# Fitting a helical minibinder to a Sphingomonas ferredoxin

How can a small protein grip a surface where greasy side chains lie among acidic ones? It must cover the nonpolar groups without leaving carboxylates cut off from both water and hydrogen-bond partners. That is the problem at this site on the ferredoxin subunit of a nitrite reductase or ring-hydroxylating dioxygenase from Sphingomonas sp. YR710. All structures and binding effects described here come from computer prediction, not from experiment.

Target sequence: MIPWSAGTVSERPEAIDEHVSLVPIGIAGRPFGCPGTGRVMTFTRVCGIDDVGPLGKNSFYLMDVGIEVLILRDRQGVMRAFEGVCPHEDYPLVEGHFDGSTITCAAHGWIIDGITGKGVSPASCRIAAYPLKVEGGDIFVDFDNQLEN

Starting binder, 66 residues: QSEEERRRRYRAKARQYKGQFLRELEGARSREEARELIEKYRNFVDYFAKRYGGEEELERLLMANV

This is the structural model for those sequences.
Amino acid sequence: MIPWSAGTVSERPEAIDEHVSLVPIGIAGRPFGCPGTGRVMTFTRVCGIDDVGPLGKNSFYLMDVGIEVLILRDRQGVMRAFEGVCPHEDYPLVEGHFDGSTITCAAHGWIIDGITGKGVSPASCRIAAYPLKVEGGDIFVDFDNQLEN
Amino acid sequence: QSEEERRRRYRAKARQYKGQFLRELEGARSREEARELIEKYRNFVDYFAKRYGGEEELERLLMANV
């Protein structure tokens, strides 16, 4: 089952995100990282919201996690975070083309769905998709809880 | 021409990351914290050289005075 519709994704459209206080039970006996939940949301600041323009893309290497993340902003203003390298030969996807729906790698023309991270051409590939939230004009990404795709 | 523009972008990115690292290193409160920051930066340098340039020039830029 391809789980893009997994639903509880923090890819919220530009509004202040309640996810900023996501450890909803960060009180009493349930601090951040509570045992037994199985899904600890650990958001890392990536950039400011103005670092990704309308219909734009940008990428950032996060030294604390060792990952390059690609941030896409579609026509509706929805921001999404993906693994920033092409699955073919690890070429930086930020150097490719984003038309608001798909991203095309500049090296060999692989095409990836900018909503799900699933390959369009070839359909057998994918890139990791990560939960994203916007808080106080900043973009945060959770690298520990990849979205199902 | 196009290659020159790409090279300029990569140098600009490299300088931004190095600046971020140096600022964080300046704020380190212990030798252990500083060593961890340096290790993470070296991982970045290895990554960047592999994906964005692979050129000794970029690696030297990133490691100068580190």

The binder's first two helices face a target strand carrying Ser59 and Tyr61, the nearby Met63 and Pro92, and the acidic Asp64, Glu68, Asp90 and Glu95. Every mutation is in the binder. Each candidate is built from and compared with the current lead, initially the starting design.

## Candidate 1

What follows from Tyr47 to His and Arg60 to Glu? Tyr47, in helix 2, rests against target Tyr61 and Glu68 and hydrogen-bonds to the latter. Arg60, in helix 3, has no regular target partner.

Prediction: The candidate comes out ahead and becomes the current lead. His47 keeps the Tyr61 contact and the Glu68 bond, while Glu60 stays off the interface. The smaller polar ring may fit better, though either mutation could be responsible.

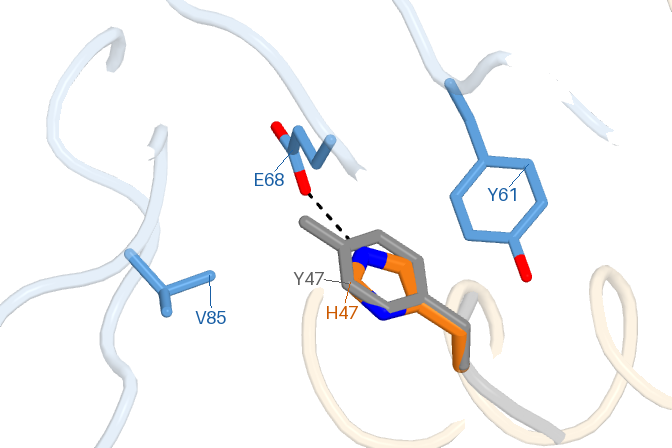
Tyr47 to His near target Tyr61, Glu68 and Val85, with the old binder overlaid on the new pose; old side chains are gray, new ones orange and target residues blue. The close-ups each come from a single predicted structure, whose polar contacts are dashed; a bond that most other predictions lack is treated as absent in the text.

## Candidate 2

How do Arg15 to Ile, Asn43 to Glu and His47 to Tyr fare? Arg15 lies off the interface, Asn43 grazes target Tyr61, and His47 contacts target Tyr61 and Glu68.

Prediction: Predicted affinity falls sharply. Tyr47 recovers its earlier contacts, and neither Ile15 nor Glu43 engages the target. The binder shifts, bringing its Glu24 near target Asp64, so repulsion may contribute.

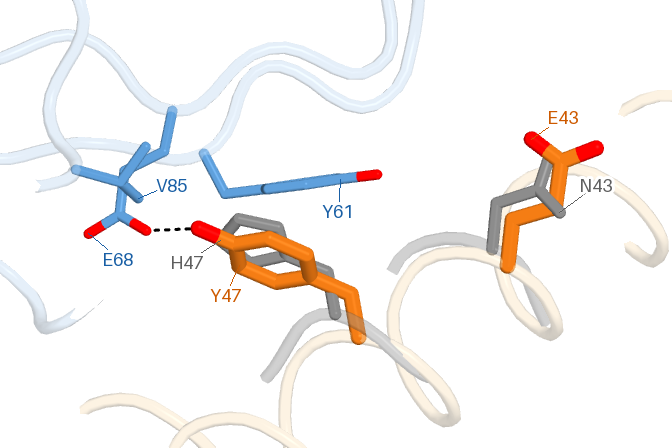
His47 to Tyr and Asn43 to Glu, with target Tyr61, Glu68 and Val85.

## Candidate 3

What about His47 to Tyr with Lys13 to Arg and Gln16 to Met? His47 bonds to target Glu68. In helix 1, Lys13 brushes target Asn58 and Ser59, and Gln16 has no partner.

Prediction: This combination lands far behind in the prediction. Arg13 hydrogen-bonds to target Asn58 and Ser59, and Tyr47 also reaches Val85, while binder Lys40 leaves target Met63. These mostly added contacts do not explain the loss.

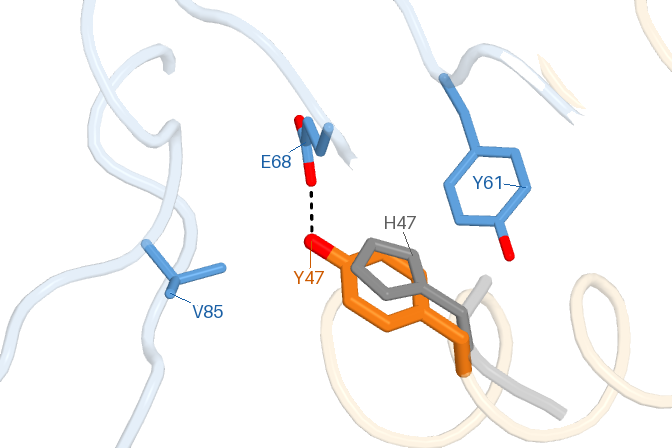
His47 to Tyr beside target Tyr61, Glu68 and Val85.

## Candidate 4

What do Asn43 to Glu and Ala49 to Val do in helix 2? Asn43 only skims target Tyr61, and Ala49 makes no lasting contact.

Prediction: The predicted effect is strongly negative, and no reliable pose emerges. Extra negative charge may suit this acidic site poorly, and branched valine is a weaker helix former than alanine.

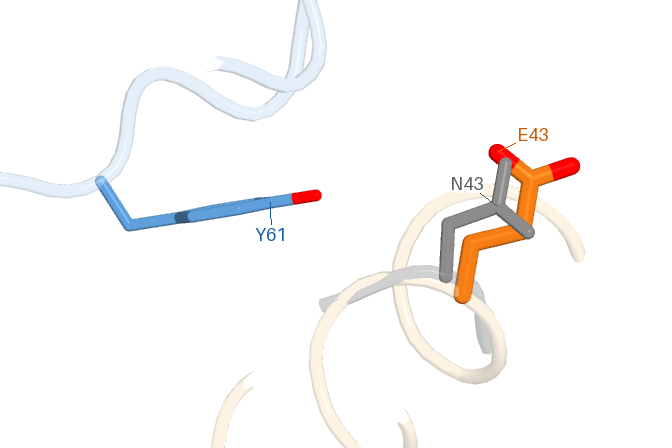
Asn43 to Glu, shown with target Tyr61.

## Candidate 5

What comes of Tyr10 to His, Glu24 to Tyr and Phe44 to Val? Tyr10 lies against target Glu95 and bonds to it, Glu24 has no partner, and Phe44 covers target Tyr61 and Met63.

Prediction: Predicted affinity drops steeply. His10 keeps the bond, Tyr24 reaches Met63, and Val44 retains both neighbors. However, the binder moves, and its Tyr17 loses target Tyr61 and Met63. Valine may be too small to support the earlier arrangement.

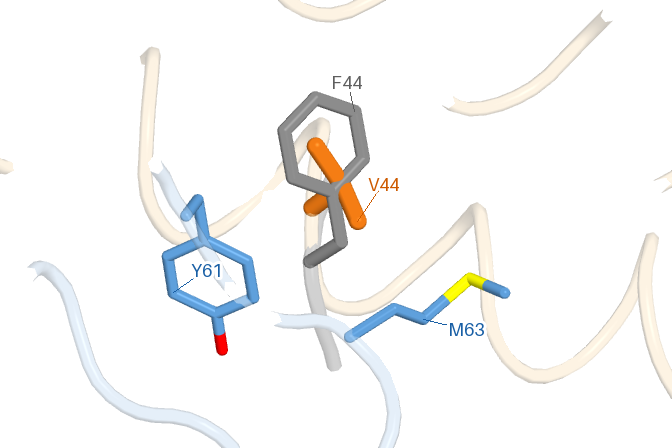
Phe44 to Val against target Tyr61 and Met63.

## Candidate 6

What happens with Lys13 to Leu, Arg23 to Lys and Tyr52 to Phe? Lys13 lightly touches target Asn58 and Ser59, and Arg23 is off the interface. Tyr52 sits against target Pro92 and Glu68, hydrogen-bonding to the acid.

Prediction: The candidate comes out far behind, with its placement uncertain. Phenylalanine lacks the hydroxyl that serves Glu68, a plausible cost alongside the loss of charge at binder position 13.

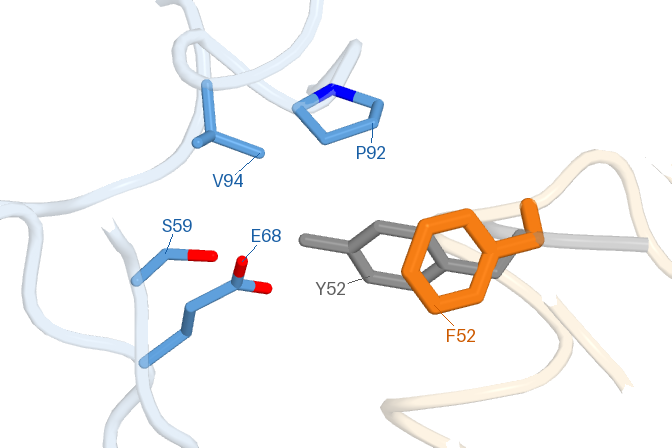
Tyr52 to Phe, overlaid on the earlier pose, with target Ser59, Glu68, Pro92 and Val94.

## Candidate 7

How do Glu24 to Met, Arg51 to Ala and Glu59 to Leu fare? Arg51, in helix 2, forms a salt bridge with target Asp90. Neither glutamate holds a steady contact.

Prediction: Predicted affinity rises, making this the current lead. Met24 grazes target Met63, Ala51 skims Val85, Asp90, Tyr91 and Pro92, and Leu59 stays clear. The pose shifts, settling binder Phe21 onto target Met63, while binder Tyr10 loses its Glu95 bond. Shedding acids and improving nonpolar contact may outweigh the lost salt bridge.

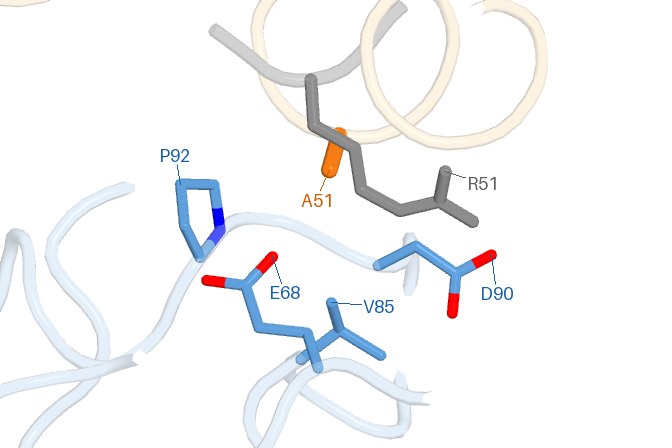
Arg51 to Ala among target Glu68, Val85, Asp90 and Pro92.

## Candidate 8

What results from Lys13 to Asp, Phe21 to Tyr and Phe44 to Ile? Lys13 brushes target Ser59. Both phenylalanines lean on target Met63, and Phe44 also meets Tyr61.

Prediction: A large predicted loss follows, without a dependable pose. Reshaping the nonpolar cover over Met63 could be responsible, as could bringing another acid toward the target.

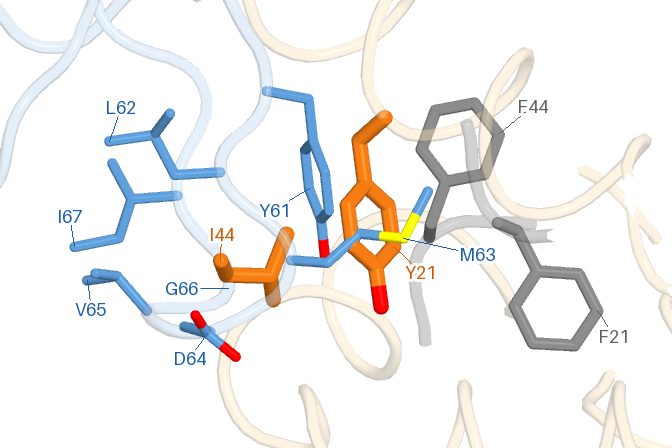
Phe44 to Ile and Phe21 to Tyr, overlaid on the earlier pose, along target Tyr61 through Ile67.

## Candidate 9

What do Lys40 to His and His47 to Arg bring? Lys40 lies against target Met63 and Asp64, pairing with the latter's charge. His47 touches target Tyr61 and bonds to Glu68.

Prediction: Predicted affinity falls a long way, and the model cannot settle on a placement. Histidine is shorter than lysine and mostly neutral, which probably costs the salt bridge. Arginine complements Glu68 in charge but may fit worse than a compact ring.

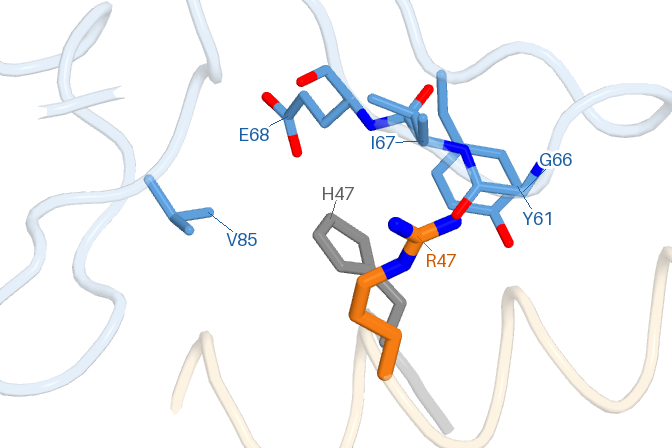
His47 to Arg, overlaid on the earlier pose, near target Tyr61, Glu68 and Val85.

## Candidate 10

What about Arg9 to Tyr, Phe44 to Leu and Lys50 to His? Arg9 and Lys50 form salt bridges with target Glu95 and Asp90, respectively. Phe44 covers target Tyr61 and Met63.

Prediction: The predicted effect is heavily negative, leaving no trustworthy pose. Positive charges facing target acids disappear together with an aromatic ring, and any of these losses could matter.

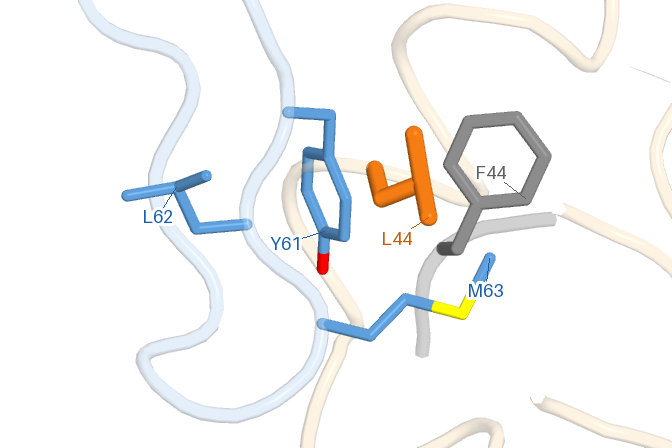
Phe44 to Leu, overlaid on the earlier pose, beside target Tyr61, Leu62 and Met63.

## Candidate 11

What follows from Arg9 to Lys, Tyr10 to Gln and Tyr52 to Phe? Arg9 and Tyr10 both engage target Glu95. Tyr52 bonds to target Glu68 and rests on Pro92.

Prediction: This candidate trails by a wide predicted margin, and its pose is unresolved. Lysine preserves charge but not arginine's broad hydrogen-bonding group. The missing Tyr52 hydroxyl is again a suspect, though never tested alone.

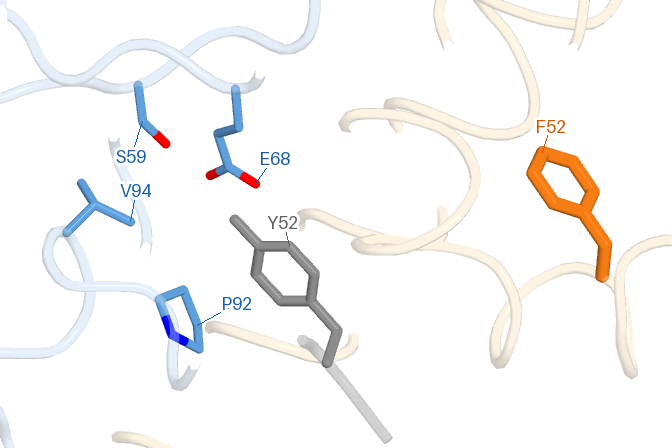
Tyr52 to Phe, overlaid on the earlier pose, near target Ser59, Glu68, Pro92 and Val94.

## Candidate 12

How do Arg6 to Phe and Tyr10 to Met fare in helix 1? Arg6 grazes target Tyr91, and Tyr10 lies against target Glu95.

Prediction: The pair comes out behind in the prediction. Phe6 rests on Glu95, while Met10 hardly reaches it. Nonpolar side chains probably offer this carboxylate less than the polar ones they replace.

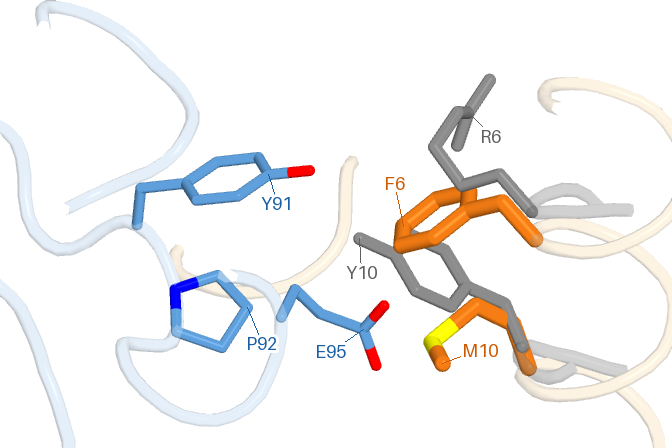
Tyr10 to Met and Arg6 to Phe, with target Tyr91, Pro92 and Glu95.

## Candidate 13

What comes of Ala51 to Val, Gly54 to Ala and Glu55 to Asp? Ala51 skims target Val85, Asp90, Tyr91 and Pro92. The other two sit in a binder loop with no steady target contact.

Prediction: The predicted effect is positive, and the current lead takes on all three mutations. Val51 nestles against target Val85 and Pro92, plausibly filling space that alanine leaves open. The loop residues stay clear but may also contribute. As the pose shifts, binder Arg6 bonds to target Tyr91 and meets Glu95 and Ala106. Binder Tyr17 gives up target Met63 and its bond to the Tyr61 backbone.

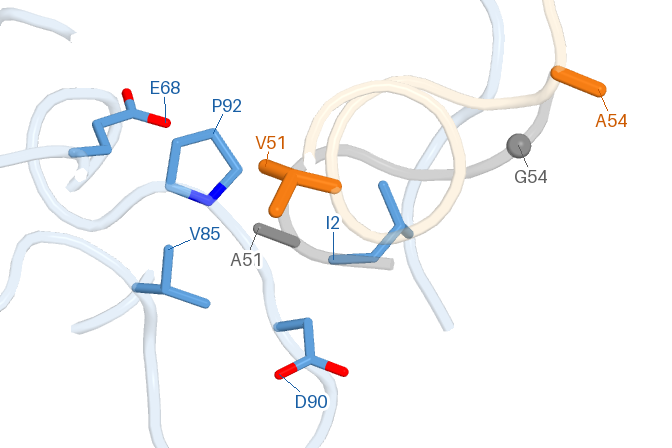
Ala51 to Val and Gly54 to Ala, with the old binder overlaid on the new pose, near target Glu68, Val85, Asp90 and Pro92.

## Candidate 14

What do Arg6 to Asn, Arg8 to Leu and Ala12 to Val do? Arg6 bonds to target Tyr91 and lies against Glu95 and Ala106. The others are off the interface.

Prediction: Predicted affinity falls markedly. Asn6 only brushes Glu95, and the binder shifts. Its Tyr17 regains earlier contacts, but its Tyr10 leaves target Tyr91 and Pro92. Arginine's reach may help hold this end of helix 1.

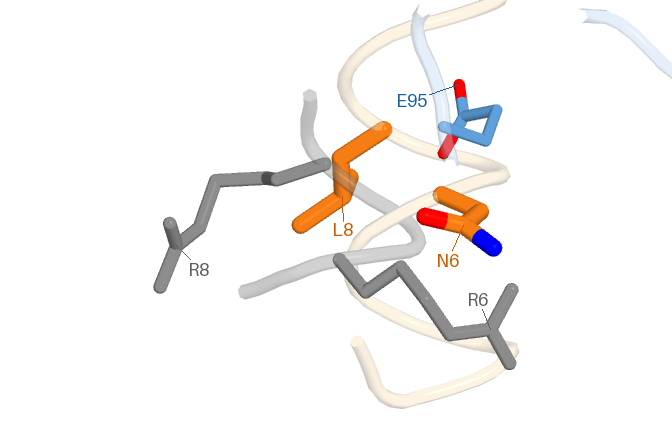
Arg6 to Asn and Arg8 to Leu, with the old binder overlaid on the new pose, near target Glu95.

## Candidate 15

What happens with Phe44 to Glu and Val51 to Tyr? Phe44 covers target Tyr61 and Met63, with a backbone hydrogen bond to Tyr61. Val51 contacts target Val85 and Pro92.

Prediction: The candidate ends up far behind, with no credible pose. Glutamate puts charge against a largely nonpolar patch, and tyrosine may be too bulky for valine's space.

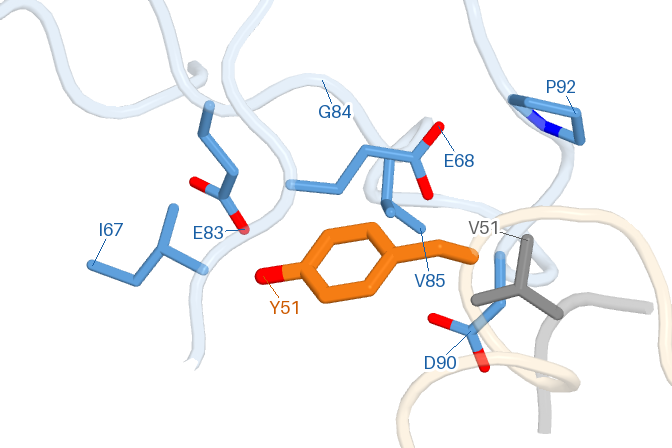
Val51 to Tyr, overlaid on the earlier pose, among target Glu68, Val85, Asp90 and Pro92.

## Candidate 16

What results from Arg11 to Trp, Tyr17 to Leu and Phe44 to Lys? Arg11 has no partner, and Phe44 covers target Tyr61 and Met63. Tyr17 bonds to target Ser59, Glu68 and the Phe60 backbone while resting against Phe60 and Tyr61.

Prediction: The predicted effect is strongly negative, and the binder docks differently. Leu17 keeps only target Tyr61, while Lys44 touches Tyr61 and pairs with Glu68. That salt bridge apparently cannot replace the aromatic packing and Tyr17's hydrogen bonds.

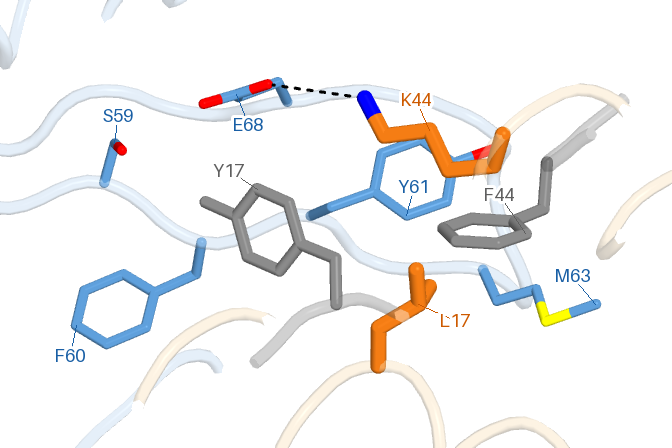
Tyr17 to Leu and Phe44 to Lys, with target Ser59, Phe60, Tyr61, Met63 and Glu68.

## Candidate 17

What about Arg9 to Leu, Phe21 to Ile and His47 to Met? Arg9 pairs with target Glu95, Phe21 leans on target Met63, and His47 touches target Tyr61 and bonds to Glu68.

Prediction: Predicted affinity drops greatly, and the placement becomes unreliable. Leucine and methionine cannot supply those polar interactions, which probably leaves Glu95 and Glu68 less well served.

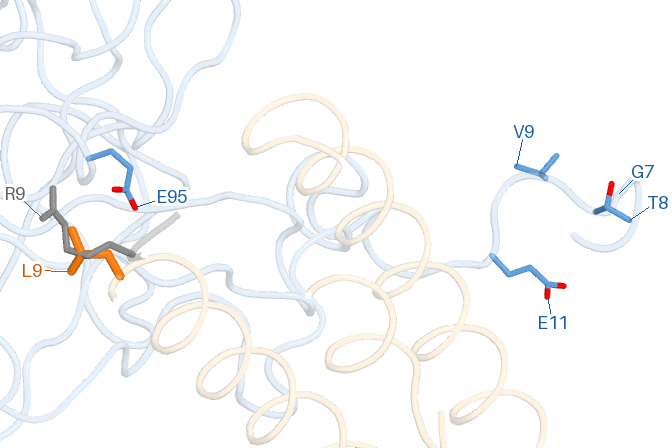
Arg9 to Leu, with target Thr8, Val9, Glu11 and Glu95.

## Candidate 18

How do Arg7 to Thr, Tyr17 to Met and Tyr52 to Leu fare? Arg7 is off the interface. Both tyrosines bond to target Glu68, with Tyr17 also engaging Ser59, Phe60 and Tyr61, and Tyr52 resting on Pro92.

Prediction: This candidate comes out far behind, with no convincing pose. Losing both rings and their hydroxyls likely weakens packing and strips Glu68 of partners.

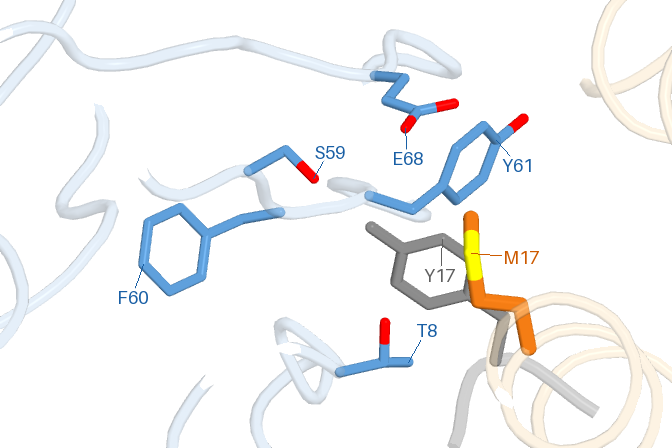
Tyr17 to Met near target Thr8, Ser59, Phe60, Tyr61 and Glu68.

## What does this target want from a binder?

Candidate 13 is the best design overall, far ahead of the start in the prediction and with a confidently modelled interface. It carries Glu24 to Met, Tyr47 to His, Arg51 to Val, Gly54 to Ala, Glu55 to Asp, Glu59 to Leu and Arg60 to Glu.

Final sequence: QSEEERRRRYRAKARQYKGQFLRMLEGARSREEARELIEKYRNFVDHFAKVYGADEELLELLMANV

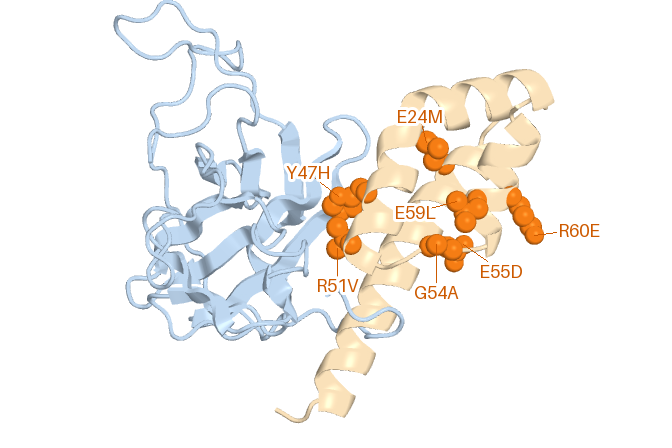
The final complex, with the target pale blue, the binder pale orange and side chains that differ from the start as orange spheres.

Because mutations always arrive in groups, preferences at single positions remain inferences. The predictions favor nonpolar cover for target Tyr61 and Met63, centered on binder Phe44, with Phe21, Met24 and Tyr41 around Met63. They also favor a modest nonpolar residue, Val51, against target Val85 and Pro92.

Target Glu68 appears to want rings that can hydrogen-bond, supplied by binder Tyr17, His47 and Tyr52. Along helix 1, Arg6, Arg9 and Tyr10 serve the region around target Tyr91 and Glu95, while Lys13 bonds to target Asn58 and Ser59.

The predictions argue against replacing Phe44 with aliphatic or charged residues, removing the polar partners of target Glu68 and Glu95, or adding acids facing the site. Extra hydrogen bonds or salt bridges do not by themselves ensure a predicted gain.